Biochemist: A histidine sits on one strand of our target, a DUF3088 family protein, at a site that also includes a helix and several acidic side chains. The target sequence is: MAQDILFLLSPGFEDAKHPSTRFVCPSCNQIEGLLRSFPDLAAKLTIHRVDFPRPRQEVIAVVGEDHQGLPLLVFGENPPEDATTYSDTHFIQDTKRILTLLAERHGFPQLH

The binder is a nanobody, numbered sequentially along its chain, and it starts as: QLQLVESGGGLVQAGGSLRLSCTASGSTNSMGWFRQGPGKEREFVAVINLVNGKTYYVDSVKGRFTISRDNAKNTLYLQMNSLKSEDTAVYYCAAYAFVRGKFGEYWGKGTRVTVSS

Predicted structure:
Amino acid sequence: MAQDILFLLSPGFEDAKHPSTRFVCPSCNQIEGLLRSFPDLAAKLTIHRVDFPRPRQEVIAVVGEDHQGLPLLVFGENPPEDATTYSDTHFIQDTKRILTLLAERHGFPQLH
Amino acid sequence: QLQLVESGGGLVQAGGSLRLSCTASGSTNSMGWFRQGPGKEREFVAVINLVNGKTYYVDSVKGRFTISRDNAKNTLYLQMNSLKSEDTAVYYCAAYAFVRGKFGEYWGKGTRVTVSS
């Protein structure tokens, strides 16, 4: 079965501008919390965790060099009308929108 | 249903070379390789976009690994040179494809590569 594909920044990523410091992306971390809390639902997604530095080659391969921002949700089928298109792929990068779509499409709880 | 069948894995000494192959049962938009080392999560290695021919690699393999495709045979290759012990992993062929109007990511069963020191 085709699955929606979710790309996230790896938690604990390093940034060369701040050596010896580890980070989380706040937007991606909200989604990680849902994935951790609801592993049966998360298993229905294809999830890639991507290193911080650009160019983010595995992201570029799917949505092009102009759309490397994370989090990123790529739709397997029935993309929403507000999805961005690259070639034949459809995706959303807005975190609030991604959280809504995870609830609607995959049964995750809504954020309060 | 899209099927991907890998071959070419094996045992090789550090500094050596190995070529992996993957045959797809149908058309794909892109094909690539992921790997999973002992006790690690699966990681991206390389991908080729079959529409525009562009290739993409994880930094740790750039200059050592080359991805290529034989369009006539629907076969993807990964040439792995200057192998290191950290390249030890199960290598999975993957493809992004439309199958019956659905965009998806498809996986082979994997082929094991062991790099001995």

Structural biologist: Every structure and outcome here comes from a prediction model, with no binding measurements behind it. Each round is compared with the best design so far, the reference.

Biochemist: The first round is F98K, where binder Phe98 rests against target Asp88. Is that a gain or a loss for binding?

Structural biologist: Seemingly neither; the prediction is a wash, so the reference stays. Lys98 still lies against Asp88, and binder Asn29 adds a hydrogen bond to that aspartate, with no evident net benefit.

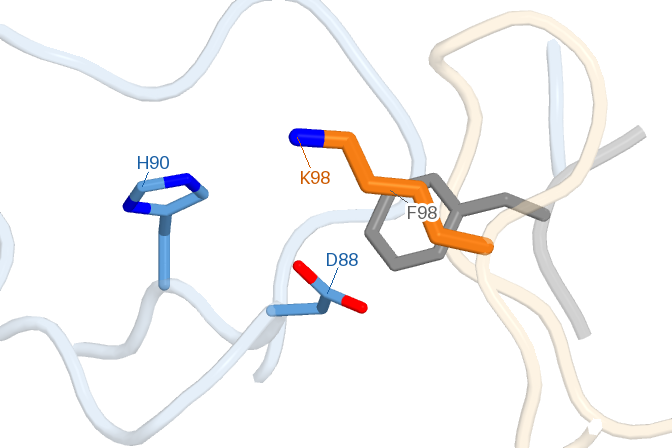
F98K beside target Asp88 and His90, with the old side chain gray, the new one orange and target residues blue. Only one of the repeated predictions is pictured each time, with dashes for its possible hydrogen bonds; the text goes by what most predictions agree on, which may be fewer bonds.

Biochemist: Binder Lys54 has no consistent partner on the target. Is binding gained or reduced with K54R?

Structural biologist: Neither; predicted binding is about the same, and Lys54 stays. Arginine forms a salt bridge with target Glu65, but the pairing may only repay the cost of shedding water.

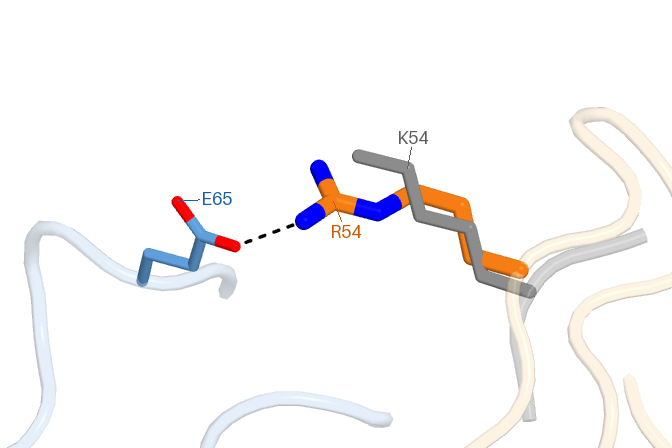
K54R with target Glu65.

Biochemist: Binder Phe103 contacts target Val74, Gly76 and Thr89, and its backbone hydrogen-bonds to that of Gly76. Is complex formation favoured or disfavoured by F103L?

Structural biologist: Strongly disfavoured in the model, which can no longer place the nanobody reliably. Leucine is hydrophobic too, so the ring's size or flatness probably matters.

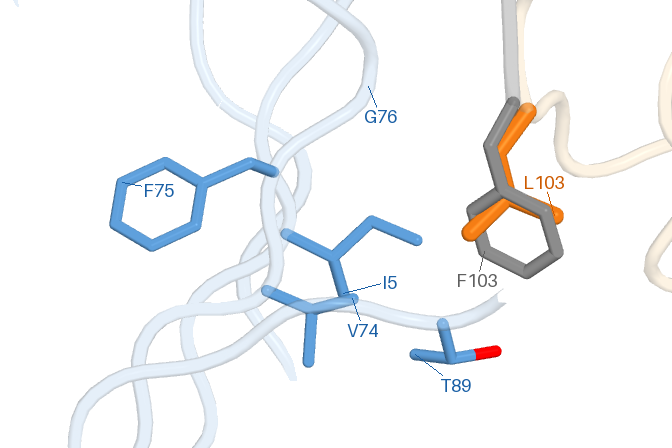
F103L among target Val74, Gly76 and Thr89.

Biochemist: F103Q puts an amide in place of that same ring. A gain or a loss, in your view?

Structural biologist: A large predicted loss, with no dependable binding mode. A polar amide likely makes a poor neighbour for target Val74.

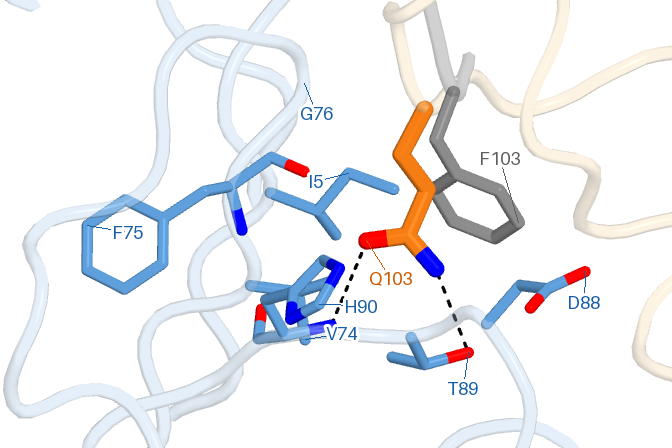
F103Q with target Val74, Gly76, Asp88 and Thr89.

Biochemist: Binder Tyr56 lies along the target helix at Gln57, Ile60 and Ala61. Is binding gained or reduced with Y56S?

Structural biologist: Reduced, according to the prediction. The nanobody's placement becomes uncertain, perhaps because serine is too short to cover that stretch of helix.

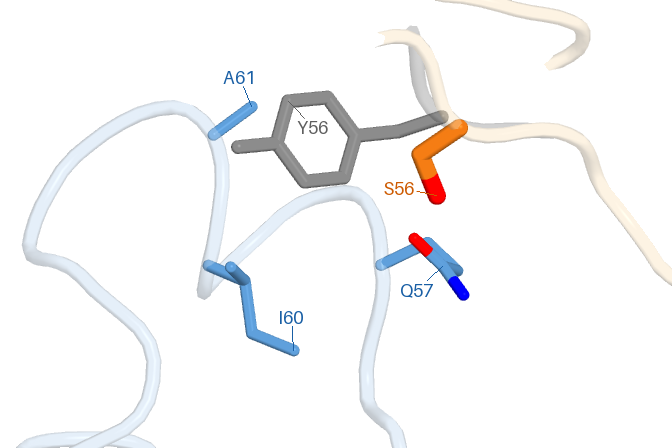
Y56S laid onto the reference pose, near target Gln57, Ile60 and Ala61.

Biochemist: On the binder, Asn49 grazes target Ala61, Phe98 meets Asp88, and Glu105 hydrogen-bonds to the target's histidine, His48. Does N49L/F98K/E105L favour or disfavour the complex?

Structural biologist: It heavily disfavours the computed complex, and no clear arrangement emerges. F98K is neutral alone, which casts suspicion on the leucines, but this round cannot separate them.

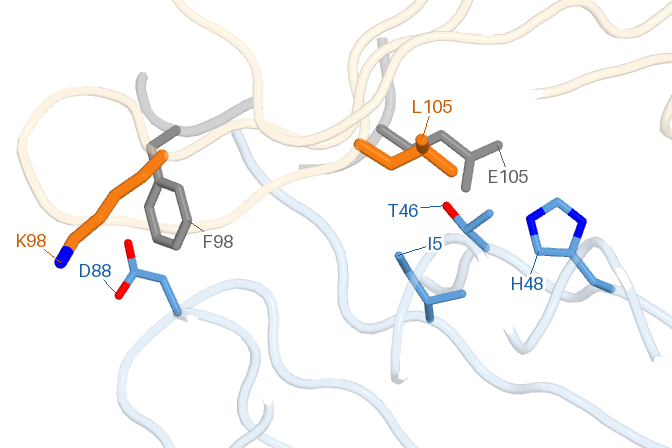
E105L and F98K with target Ile5, Thr46, His48 and Asp88.

Biochemist: E105D shortens the binder's partner for His48 while keeping its charge. Would you call that a gain or a loss?

Structural biologist: A large loss, as modelled. There is no trustworthy pose to inspect, but charge alone seems insufficient. The carboxylate may need glutamate's extra methylene to reach the histidine.

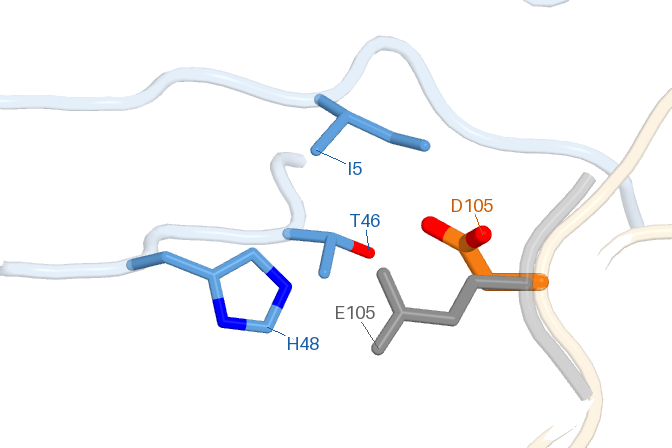
E105D laid onto the reference pose, near target Ile5, Thr46 and His48.

Biochemist: Back at binder Phe103, against target Val74, Gly76 and Thr89, is binding gained or reduced with F103T?

Structural biologist: Predicted binding is sharply reduced, and the docking is unresolved. Threonine suits extended backbones, but presumably cannot fill the space the ring occupies.

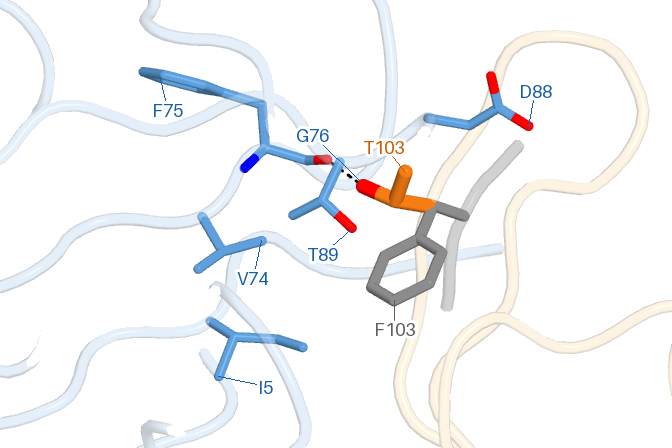
F103T near target Ile5, Val74, Gly76 and Thr89.

Biochemist: N49L alone replaces the binder asparagine that just brushes target Ala61. Is complex formation favoured or disfavoured?

Structural biologist: Favoured in the prediction, and this becomes the reference. Leu49 settles against Ala61, whose methyl group probably prefers a nonpolar neighbour. Binder Ser30 gains a hydrogen bond to the Ala61 backbone, and Lys54 a salt bridge with target Glu65. Meanwhile binder Phe34 shifts from target His48 to Glu58, and Tyr56 leaves Ala61. E105L is now the likeliest cause of the earlier triple mutant's decline, though that remains an inference.

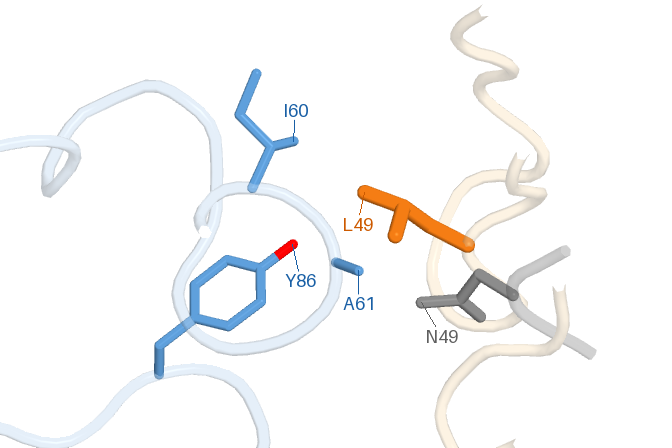
N49L with target Ile60, Ala61 and Tyr86.

Biochemist: With Leu49 in place comes F98K/G101S/K102Y. Binder Phe98 touches target Asp88, Gly101 skims Gly76, and Lys102 contacts Ala2 and forms a salt bridge with Glu77. A gain or a loss?

Structural biologist: A large predicted gain, so all three mutations join the reference. Lys98 stays on Asp88, Ser101 lightly meets Gly76 and Glu77, and Tyr102 gives up the salt bridge to lie against Ala2 and Gly76. Binder Asn29 now hydrogen-bonds to target Ser87 and touches Asp88. Binder Phe103 also reaches Asp88, losing its packing against target Ile5 and Gly76. A flat ring may suit the small loop residues around Tyr102, but this round cannot credit any one mutation.

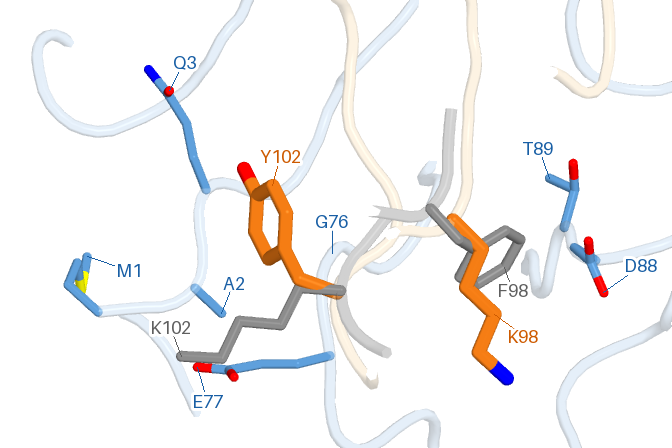
K102Y and F98K with target Ala2, Gly76, Glu77 and Asp88.

Biochemist: Binder Ser30 bonds to the target's Ala61 backbone. Tyr56 touches target Gln57 and Ile60 and hydrogen-bonds to Glu65, while Tyr96 covers target Ile5, Ala61 and Val62. Is binding gained or reduced with S30D/Y56W/Y96K?

Structural biologist: Greatly reduced, the model suggests, with no credible placement left. Aspartate lacks serine's hydroxyl, tryptophan may crowd the helix, and lysine brings charge to a hydrophobic patch. Any of them could be responsible.

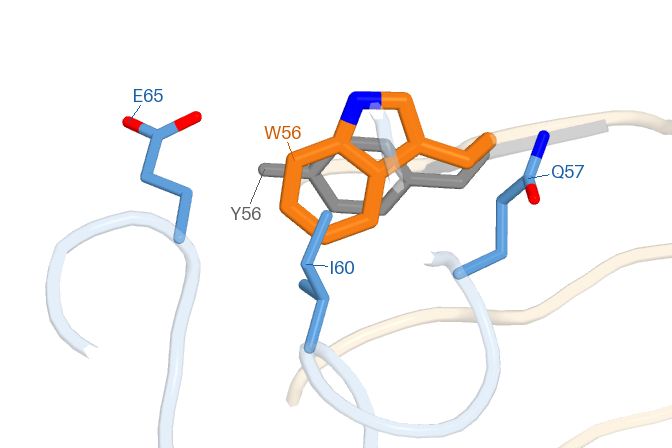
Y56W laid onto the reference pose, near target Gln57, Ile60 and Glu65.

Biochemist: Binder Val47 rests on target Ala61, Tyr56 has those same partners, and Lys98 touches target Asp88. Is the complex favoured or disfavoured by V47L/Y56M/K98R?

Structural biologist: Disfavoured, as computed. Leu47 keeps Ala61, Met56 touches target Pro55, Gln57 and Ile60, and Arg98 adds a hydrogen bond to the Asp88 backbone. Binder Lys54 also leans on target Glu65. However, the tyrosine's hydrogen bond to Glu65 disappears, as do binder Tyr57's backbone bond to Gln57 and Asn29's packing against Asp88. Those losses may outweigh the additions, though the mutations cannot be judged separately.

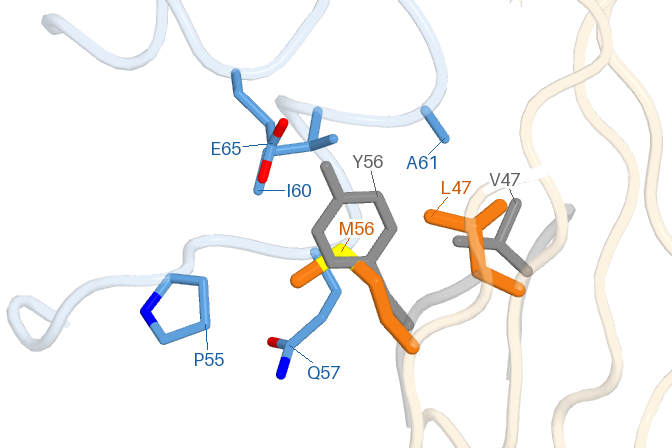
Y56M and V47L with target Pro55, Gln57, Ile60, Ala61 and Glu65.

Biochemist: Binder Phe103 now sits among target Val62, Val74, Asp88 and Thr89, keeping its backbone bond to Gly76. Is F103S a gain or a loss?

Structural biologist: A severe predicted loss, leaving the pose undetermined. Serine could make the same backbone bond, so the ring's packing is probably what holds this segment in place.

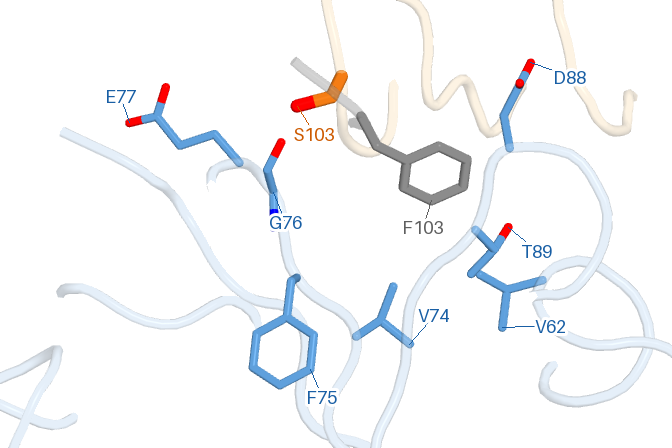
F103S laid onto the reference pose, near target Val62, Val74, Gly76, Asp88 and Thr89.

Biochemist: Binder Lys98 lies against target Asp88. Is binding gained or reduced with K98Y?

Structural biologist: Much reduced in the prediction. Tyr98 still meets Asp88, but binder Asn29 and Phe103 stop packing there, Asn29 loses its bond to target Ser87, and Phe103 returns to Gly76. Lysine may support the arrangement around the aspartate. Since phenylalanine and lysine fare alike in the starting design, this preference may depend on the neighbouring mutations, or on tyrosine's hydroxyl.

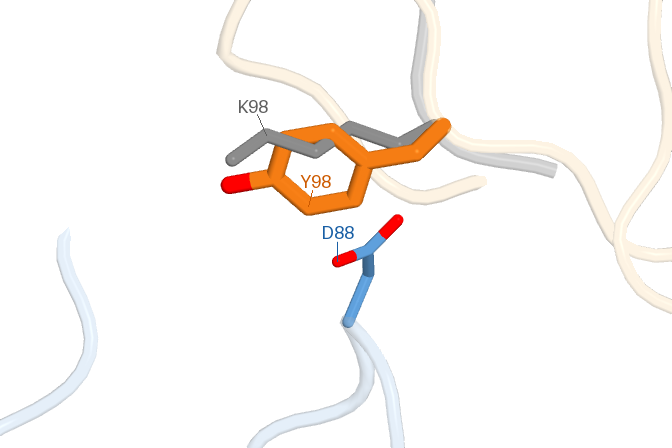
K98Y beside target Asp88.

Biochemist: Binder Tyr56 rests on target Gln57 and Ile60 and hydrogen-bonds to Glu65. Is complex formation favoured or disfavoured by Y56R?

Structural biologist: Strongly disfavoured, by the model's account, with no reliable pose. Arginine could in principle pair with Glu65, but it probably cannot reproduce the ring's fit against the helix.

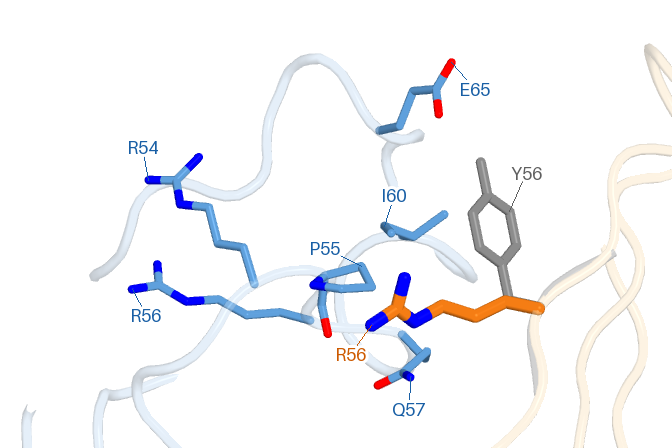
Y56R laid onto the reference pose, near target Gln57, Ile60 and Glu65.

Biochemist: Y102K restores the original lysine where binder Tyr102 covers target Ala2 and Gly76. Is that a gain or a loss for binding?

Structural biologist: A large predicted loss. Lys102 touches Ala2 and recovers its salt bridge with target Glu77, yet binder Asn29 and Phe103 again lose their packing against Asp88. This isolates Tyr102 as important in this background, perhaps because its ring positions the whole binder loop.

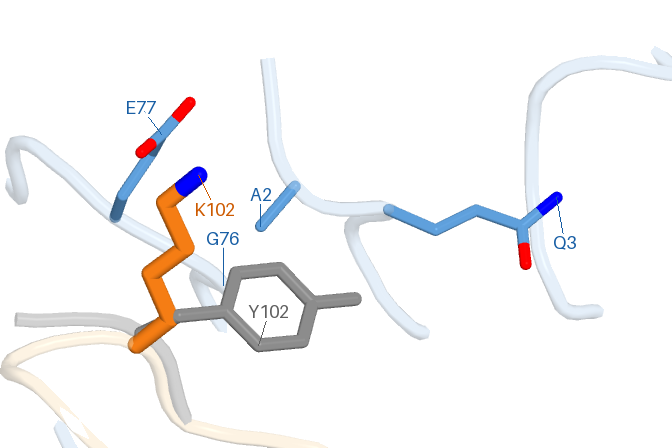
Y102K with target Ala2, Gln3, Gly76 and Glu77.

Biochemist: Which design comes out best overall?

Structural biologist: The one carrying N49L/F98K/G101S/K102Y. It is predicted to bind far better than the start, with moderate confidence in the interface. Its sequence is: QLQLVESGGGLVQAGGSLRLSCTASGSTNSMGWFRQGPGKEREFVAVILLVNGKTYYVDSVKGRFTISRDNAKNTLYLQMNSLKSEDTAVYYCAAYAKVRSYFGEYWGKGTRVTVSS

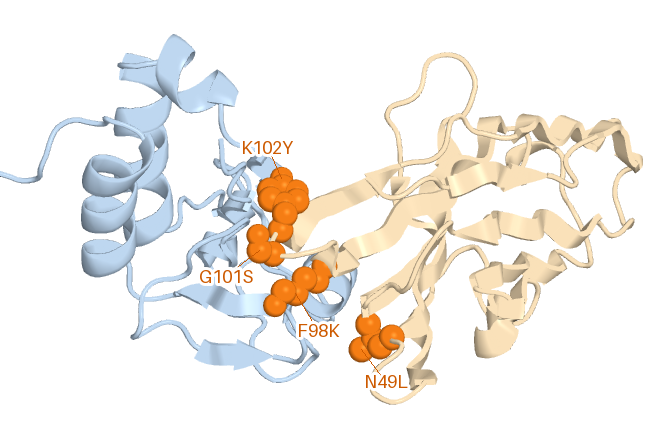
The final complex, with the target pale blue, the binder pale orange and side chains that differ from the start as orange spheres.

Biochemist: So what does this target want from a binder?

Structural biologist: The predictions favour phenylalanine at binder position 103, against target Val62, Val74, Asp88 and Thr89, with Tyr102 over Ala2 and Gly76 and Lys98 beside Asp88. Along the target helix, they favour a nonpolar Leu49 and a Tyr56 that both packs and hydrogen-bonds. Binder Tyr96 covers a hydrophobic patch, though its contribution is not isolated, and position 105 appears to need glutamate's reach to target His48. They argue against smaller or polar residues at 103, serine or arginine at 56, aspartate at 105 and tyrosine at 98. They also discourage trading a well-seated ring for a salt bridge, however inviting the target's acidic residues look.